# Editing an antibody against SdhE

The FAD assembly factor SdhE, from Gammaproteobacteria, poses a mixed chemical problem. At the site in question, helices present tryptophan, methionine and leucine among charged residues, beside a loop bearing arginine and glutamate. An antibody must cover the greasy side chains while leaving the charges either paired or in water.

Target sequence: MSDIGAIELKRLRWRCRRGMRELDQLMERFLDRAFAAASDEDRALFLKVLDTEDDILWRWCMGRERPEDPALAGFVDRLLSLPP

Starting antibody Fv: VH: QVQLVQSGAEVKKPGASVKVSCKASGYTFTYGPMNWVRQAPGQGLEWMGEIMVALGIAYYDEKFQGRVTMTRDTSISTAYMELSRLRSDDTAVYYCAREVITDDTNKAYWGQGTTVTVSS VL: DIQMTQSPSFLSASVGDRVTITCRASQSVSSYLAWYQQKPEKAPKRLIYKASSLESGVPSRFSGSGSGTEFTLTISSLQPEDFATYYCQQDKSISITFGQGTKLEIK

Computed backbone of the complex, before any changes:
Amino acid sequence: MSDIGAIELKRLRWRCRRGMRELDQLMERFLDRAFAAASDEDRALFLKVLDTEDDILWRWCMGRERPEDPALAGFVDRLLSLPP
Amino acid sequence: QVQLVQSGAEVKKPGASVKVSCKASGYTFTYGPMNWVRQAPGQGLEWMGEIMVALGIAYYDEKFQGRVTMTRDTSISTAYMELSRLRSDDTAVYYCAREVITDDTNKAYWGQGTTVTVSS
Amino acid sequence: DIQMTQSPSFLSASVGDRVTITCRASQSVSSYLAWYQQKPEKAPKRLIYKASSLESGVPSRFSGSGSGTEFTLTISSLQPEDFATYYCQQDKSISITFGQGTKLEIK
């Protein structure tokens, strides 16, 4: 993680800005607090989350729907459990 | 075992406020929203809003905008609904409710209800 | 808001009958539709979620079908304990809405 480039971090932060208050906060929270120490698997799952359409991602984060992929479902749980 | 336990019945005068609590147990409190639904005597179910527990962000039905505030305290796993400027037609049973969705479970849980009576 | 309209509002039936309740949405809710049962002085109990998925512990005589704007709850063989009011509920939109309810009486 220490070797992720500053340009790549800026790009990821820009992708966190969805224009929805709750999504912006959840995505930036993970990037700020967990991404640097995350496993390669969790980083890949985060990238999948960032590529997910906003309406679907909102439903997952609001607990109205669960991702079919169990790994992705578990990752969403971890997003929601980070301390405020 | 998932439980939602609500605060007791309230009698209020018009113009007052009421704050109903909902204490959650048996699941990770931040995993999804808490909903508030009310039911006037002899009437149907009316969704009031929900709070995203993880962030403390609430969405209110337009009927209640400006009169309702939904909050939570994650340290005691408790959600709150406060309704202000009460009118007699706010007399109802108020429920907290949520879905718990895991790999093996998709189930809805409801509190026991809190009766709020608004009368002069 | 998405309006949910149930029919009938009131239904009387005998034990063993097949009962059908319909719910119509003012715009598509895809499959984001649930069915609830409520007995007097009790909290609602969810029977069906995602239009057709049976909630754990709910008897198999209950089934749901439909998508988009029209949905059906079916009780294949009515039992005495099925006396209740039934509500459909959509959660497609941010604002959740319920139908007006269908009161089912058992003869």
């Amino acid at each position: 993680m220490s070797d992720i480039g500053a340009i790549e971090l800026k790009r990821l932060r820009w992708r966190c800005r969805r224009g929805m208050r709750e999504l912006d906060q959840l995505m930036e929270r993970f990037l700020d607090r967990a991404f640097a120490a995350a496993s390669d698997e969790d980083r890949a799952l985060f990238l999948k989350v960032l590529d997910t359409e906003d309406d679907i991602l909102w439903r997952w984060c609001m607990g109205r729907e669960r991702p079919e992929d169990p790994a992705l479902a578990g990752f969403v749980d971890r997003l929601l459990s980070l301390p405020p | 075992q998932v439980q939602l336990v609500q605060s007791g019945a309230e009698v209020k005068k018009p113009g007052a406020s009421v704050k109903v609590s909902c204490k959650a147990s048996g699941y990770t409190f931040t995993y999804g929203p808490m909903n508030w639904v009310r039911q006037a005597p002899g009437q149907g179910l009316e969704w009031m809003g929900e709070i995203m527990v993880a962030l403390g962000i609430a969405y209110y039905d337009e009927k209640f905008q400006g009169r309702v505030t939904m909050t939570r305290d994650t340290s005691i796993s408790t959600a709150y609904m406060e309704l202000s400027r009460l009118r007699s037609d706010d007399t109802a049973v108020y429920y907290c409710a949520r879905e718990v969705i895991t790999d093996d479970t998709n189930k809805a849980y409801w509190g026991q209800g809190t009766t709020v009576t608004v009368s002069s | 808001d998405i309006q949910m309209t149930q029919s009938p509002s009131f239904l009387s039936a005998s034990v063993g009958d097949r009962v059908t309740i319909t719910c119509r949405a003012s715009q598509s809710v895809s499959s984001y539709l649930a069915w609830y049962q409520q007995k007097p002085e009790k909290a609602p109990k969810r029977l069906i979620y995602k239009a057709s998925s049976l909630e754990s512990g709910v008897p198999s005589r209950f089934s749901g079908s439909g998508s988009g704007t029209e949905f059906t709850l079916t009780i294949s063989s009515l039992q005495p304990e099925d006396f209740a009011t039934y509500y459909c509920q959509q959660d497609k939109s941010i604002s959740i809405t319920f139908g007006q309810g269908t009161k089912l009486e058992i003869k």

All structures and outcomes here are computed predictions, untested by experiment. Antibody residues are marked heavy or light and numbered sequentially along each chain. Each step is compared with the current lead, initially the starting design.

## Heavy P33→I / heavy M52→I

Is this pair worth making? Not for binding; little change is expected, so the current lead stays. Heavy I33 keeps proline's contact with target M62 and adds W58, while heavy I52 loses methionine's contacts with target L26 and C61. Gains and losses may cancel.

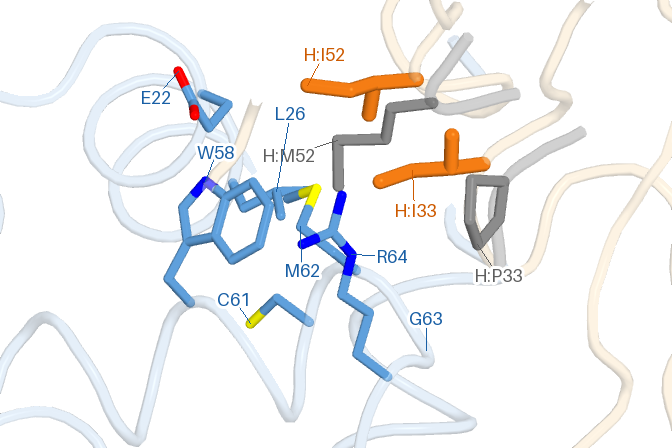
Heavy P33→I / heavy M52→I near target E22, W58 and M62, with old side chains gray, new ones orange and target residues blue. The close-ups each come from a single predicted structure, whose polar contacts are dashed; a bond that most other predictions lack is treated as absent in the text.

## Heavy L55→N / light Y32→Q

Do these edits damage binding? They do; predicted binding suffers badly. Heavy L55 lies against target E22, Q25 and L26, and light Y32 against target R59 and E65. The variant cannot be placed reliably, so the loss of nonpolar surface is only a plausible cause.

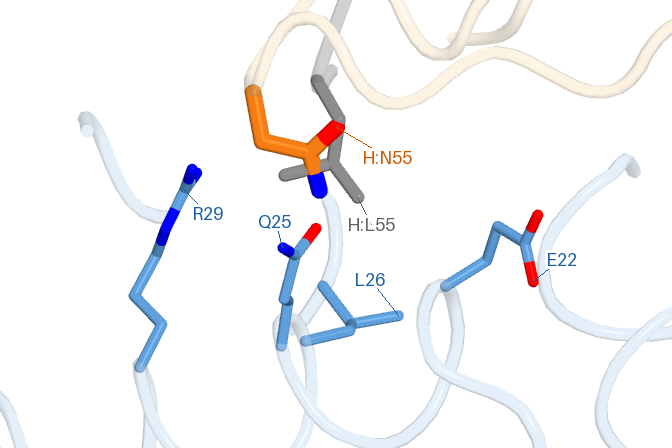
Heavy L55→N beside target E22, Q25, L26 and R29.

## Light I96→V

Would you expect this edit to loosen the hold? No, the modelled hold is about the same, and the edit is not kept. Isoleucine rests against target R64, which the shorter valine only grazes, suggesting that this contact can be trimmed.

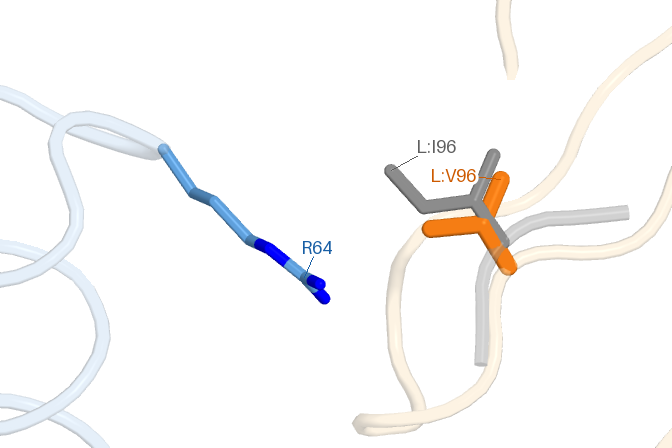
Light I96→V beside target R64.

## Heavy A54→Q / light Y32→E

Is this pair tolerated without loss of affinity? No, predicted affinity falls. Heavy A54 touches target L80, and light Y32 hydrogen-bonds to target E65. A glutamate might repel E65, but the variant's pose is uncertain and either edit could be responsible.

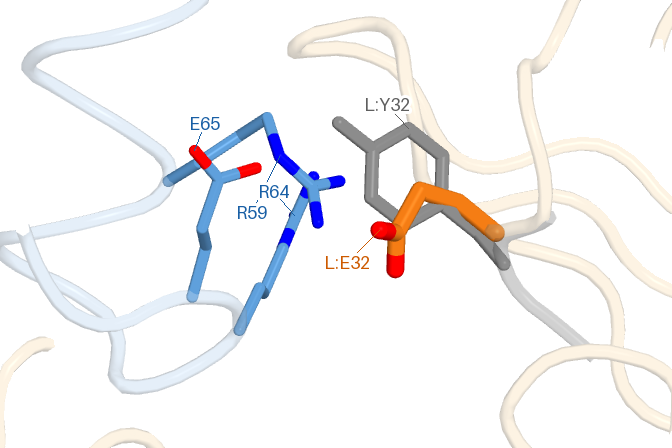
Light Y32→E beside target R59, R64 and E65.

## Heavy L55→I

Does this variant gain or lose affinity? Neither; computed affinity is conserved, and the current lead stands. Isoleucine gives up target Q25 but still covers E22 and L26, so a similarly sized hydrocarbon seems sufficient.

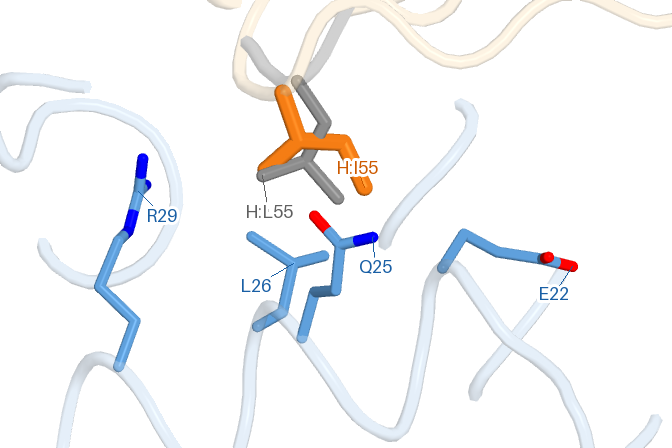
Heavy L55→I beside target E22, Q25, L26 and R29.

## Heavy A54→T / light Y32→R

Are these edits worth it? Probably not; binding is predicted to fall. No dependable structure shows what becomes of alanine's contact with target L80 or tyrosine's with target R59 and E65. Arginine could suit E65 yet be repelled by R59, and threonine's share is unknown.

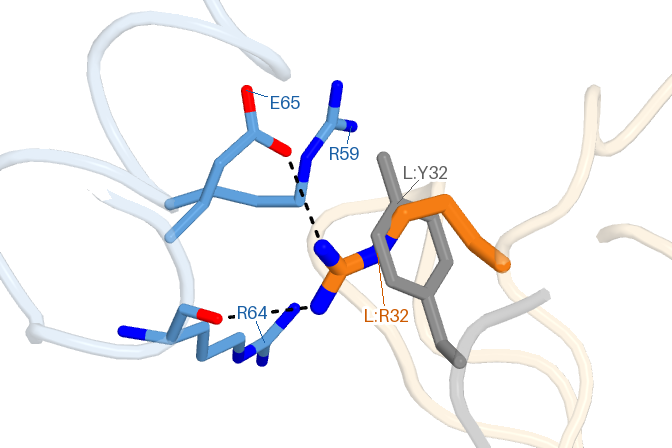
Light Y32→R beside target R59, R64 and E65.

## Heavy I101→L / light I94→F

Does this pair harm binding? It doesn't; modelled binding is stable, and the current lead remains. Heavy L101 extends isoleucine's contact with target R66 along G63, R64 and E65, while light F94 keeps target W58 and adds M20. Touching more of the target need not help.

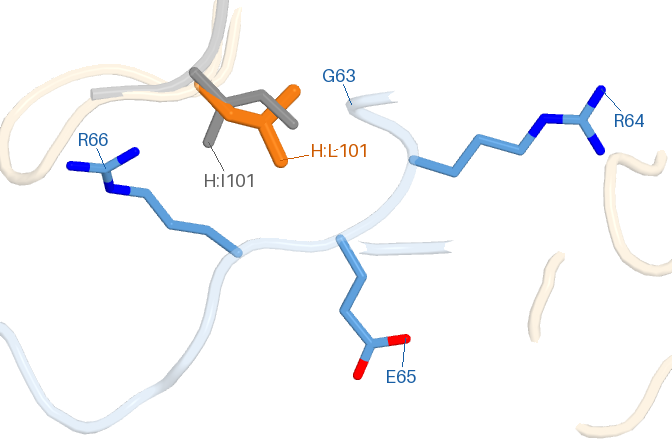
Heavy I101→L beside target G63, R64, E65 and R66.

## Heavy Y59→L / light I96→Y

Would these edits loosen the antibody's grip? Yes, it is predicted to loosen. Leucine cannot make heavy Y59's hydrogen bonds to target E22 and W58, and tyrosine may crowd target R64 where light I96 fits. Both are inferences, since the variant has no trustworthy pose.

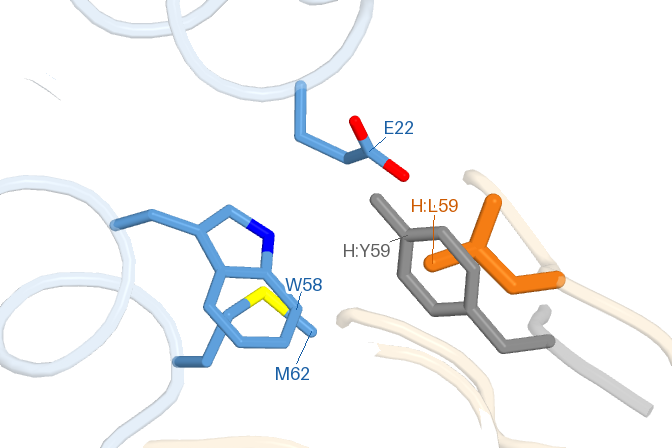
Heavy Y59→L beside target E22, W58 and M62.

## Light Y32→L

Is leucine tolerated here? Yes, with predicted affinity essentially unchanged, though it is not carried forward. It stays against target R59 but loses tyrosine's packing and hydrogen bond with target E65, which therefore look dispensable.

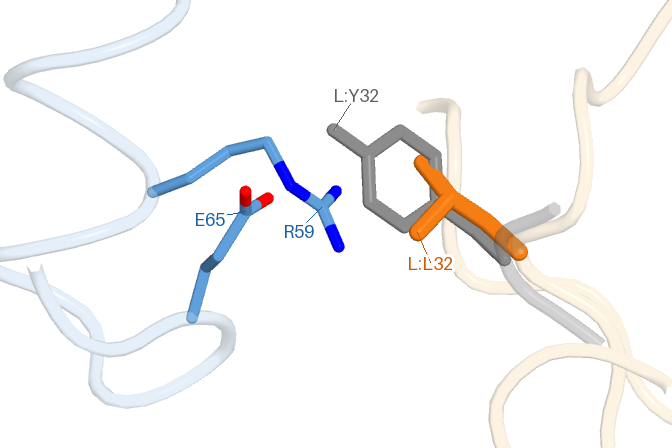
Light Y32→L beside target R59 and E65.

## Heavy A54→I / light Y32→T

Does affinity rise or fall with this pair? Neither, by prediction, so the current lead stays. Heavy I54 meets target P84 in place of L80, and light T32 loses target E65 and only brushes R59. New contacts elsewhere, including a hydrogen bond from heavy Y31 to target D77, may compensate.

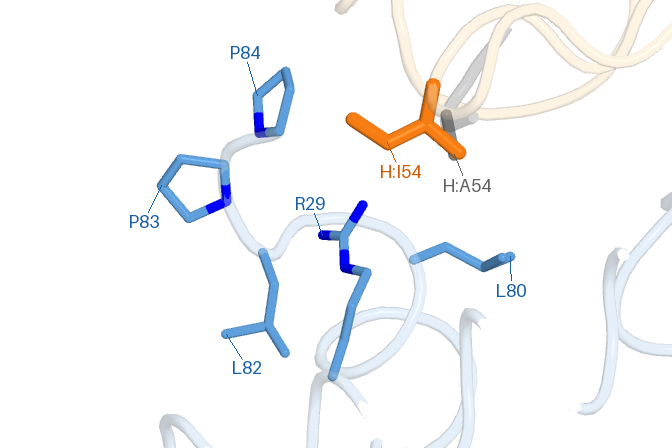
Heavy A54→I near target R29, L80 and P84.

## Heavy Y31→H / light I94→M

Is this combination worthwhile? Probably, yes. A gain in binding is predicted, and it becomes the current lead. Histidine lies on target D77 and S81 just as tyrosine does, and methionine preserves the packing on target W58 and the backbone hydrogen bond to R64. These contacts neither explain the gain nor assign it to one edit.

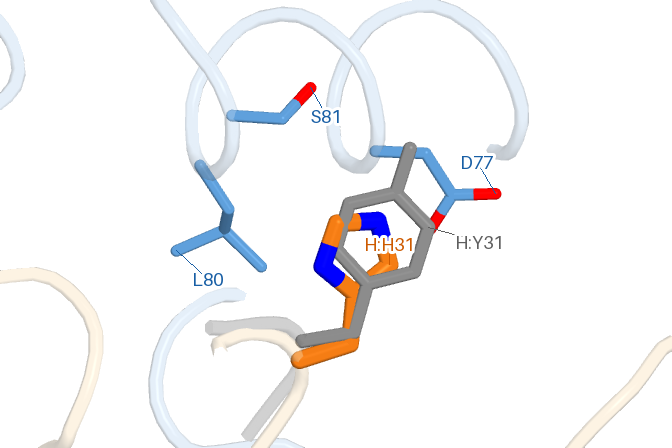
Heavy Y31→H beside target D77, L80 and S81.

## Heavy L55→Y / light I96→N

Does binding suffer with these edits? It does, and the predicted loss is large. In the current lead, heavy L55 nestles among target E22, Q25, L26 and R29, and light I96 touches target R64. Tyrosine may be too bulky or asparagine too polar, but the variant's placement is too uncertain to tell.

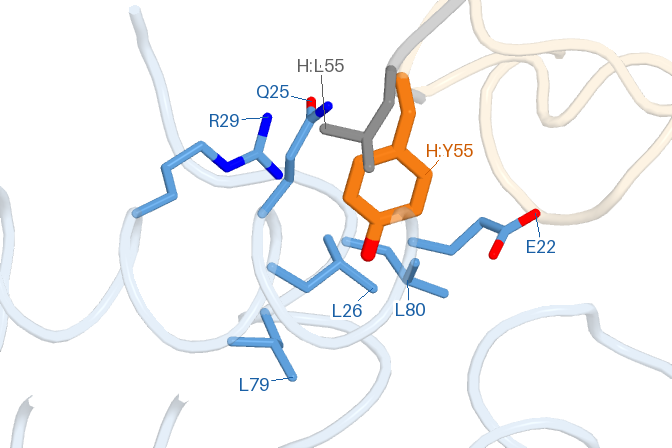
Heavy L55→Y, laid onto the earlier design's pose, near target E22, Q25, L26 and R29.

## Heavy I101→Q / light Y32→R

Should we expect a looser hold from this pair? Yes, the computed hold weakens. Heavy Q101 has no lasting contact where isoleucine meets target R64 and R66, and light R32 leaves target R59 and E65 for R64. The pose shifts, and heavy M52 loses target E22 and L26, so the cost may extend beyond the edited positions.

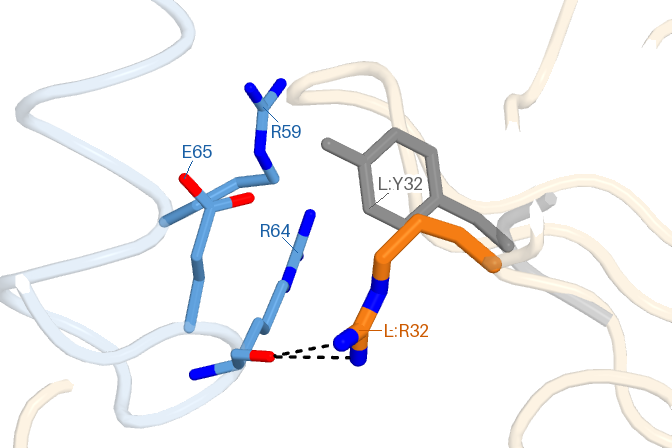
Light Y32→R near target R59, R64 and E65.

## Heavy E99→L

Can this edit be made without losing affinity? Yes, and predicted affinity even improves greatly, making this the current lead. Glutamate only skims target G63 and R64, and leucine makes no persistent target contact. However, heavy V100 now rests on target G63, and heavy I101 forms a hydrogen bond with G63, backbone to backbone, while losing R66. Removing a possibly ill-satisfied charge may let CDR-H3 settle against the target loop.

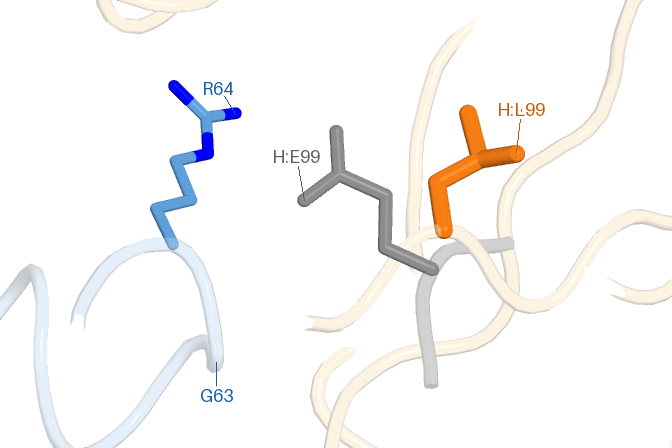
Heavy E99→L near target G63 and R64.

## Heavy Y59→K / light M94→I

Does this variant gain or lose against the current lead? It gains predicted affinity, and both edits are carried forward. Lysine trades tyrosine's hydrogen bonds and packing around target E22, W58 and M62 for a salt bridge with E22. Light 94 returns to isoleucine with the same contacts. The charge pair is a plausible cause, though it is not tested alone.

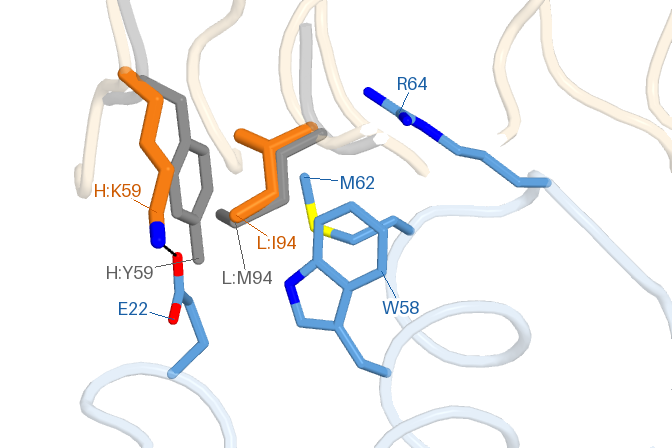
Heavy Y59→K / light M94→I beside target E22, W58, M62 and R64.

## Heavy P33→I

Is this edit worth making on its own? Probably not; binding is predicted to fall sharply. Both residues touch target M62, so the contacts offer no explanation. Proline may help shape CDR-H1, but the same edit appears harmless alongside heavy M52→I in the starting design, so its cost seems to depend on the surrounding residues.

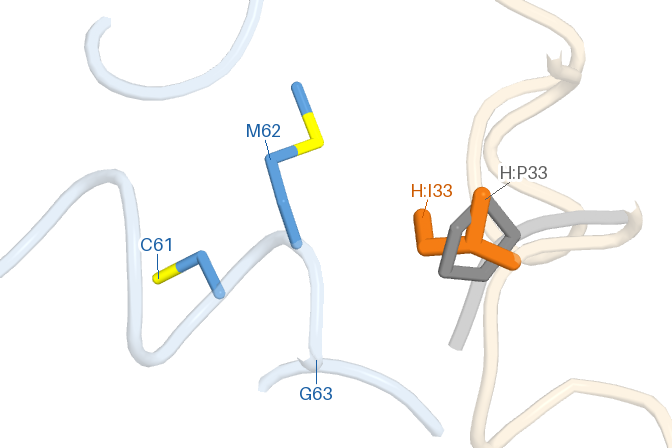
Heavy P33→I beside target C61, M62 and G63.

## Light I94→L

Does this swap damage binding? It doesn't; predicted binding holds steady, and isoleucine stays. Leucine likewise covers target W58, and the hydrogen bond to target R64 persists, as suits a bond made through the backbone.

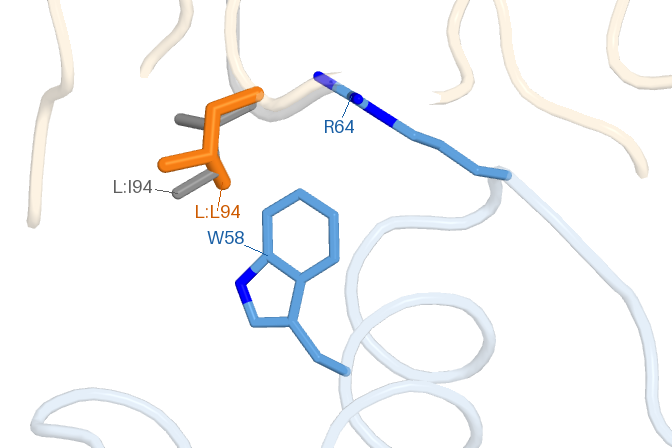
Light I94→L beside target W58 and R64.

## The resulting design

The best design overall carries heavy Y31→H / heavy Y59→K / heavy E99→L, with the light chain back at its starting sequence. It is predicted to bind far better than the start, through a confidently modelled interface.

Final sequence: VH: QVQLVQSGAEVKKPGASVKVSCKASGYTFTHGPMNWVRQAPGQGLEWMGEIMVALGIAKYDEKFQGRVTMTRDTSISTAYMELSRLRSDDTAVYYCARLVITDDTNKAYWGQGTTVTVSS VL: DIQMTQSPSFLSASVGDRVTITCRASQSVSSYLAWYQQKPEKAPKRLIYKASSLESGVPSRFSGSGSGTEFTLTISSLQPEDFATYYCQQDKSISITFGQGTKLEIK

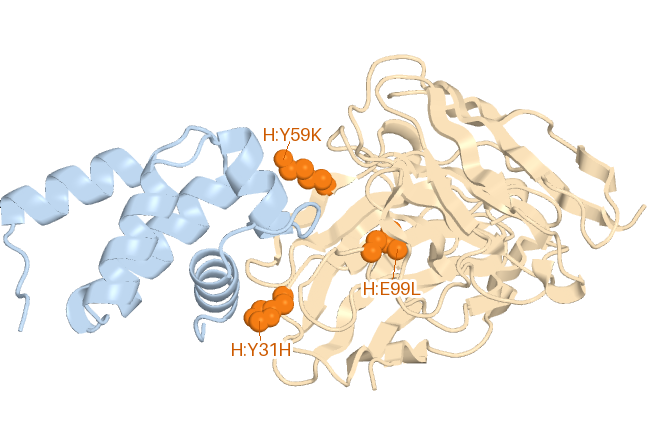
The whole final complex, with the target pale blue, the antibody pale orange and side chains that differ from the start as orange spheres.

## What does SdhE want from a binder?

The predictions favor moderately sized nonpolar side chains over the helices: heavy P33 and M52 on target M62, leucine or isoleucine at heavy 55 on target L26, and a hydrophobic residue at light 94 on target W58. Heavy T30, H31 and A54 cover the region of target D77 and L80.

Around that patch, the favored design pairs charges: heavy K59 with target E22, heavy E50 with target R64, heavy D103 with target R66, and light D91 with target R59. Of these positions, only heavy 59 is varied. The clearest single predicted gain comes from leucine in place of glutamate at heavy 99, apparently by helping its neighbors meet target G63.

The predictions argue against replacing heavy P33 with isoleucine alone. They also disfavor variants with a charge or glutamine at light 32, or with asparagine or tyrosine at heavy 55 or light 96, although those cautions all rest on paired edits.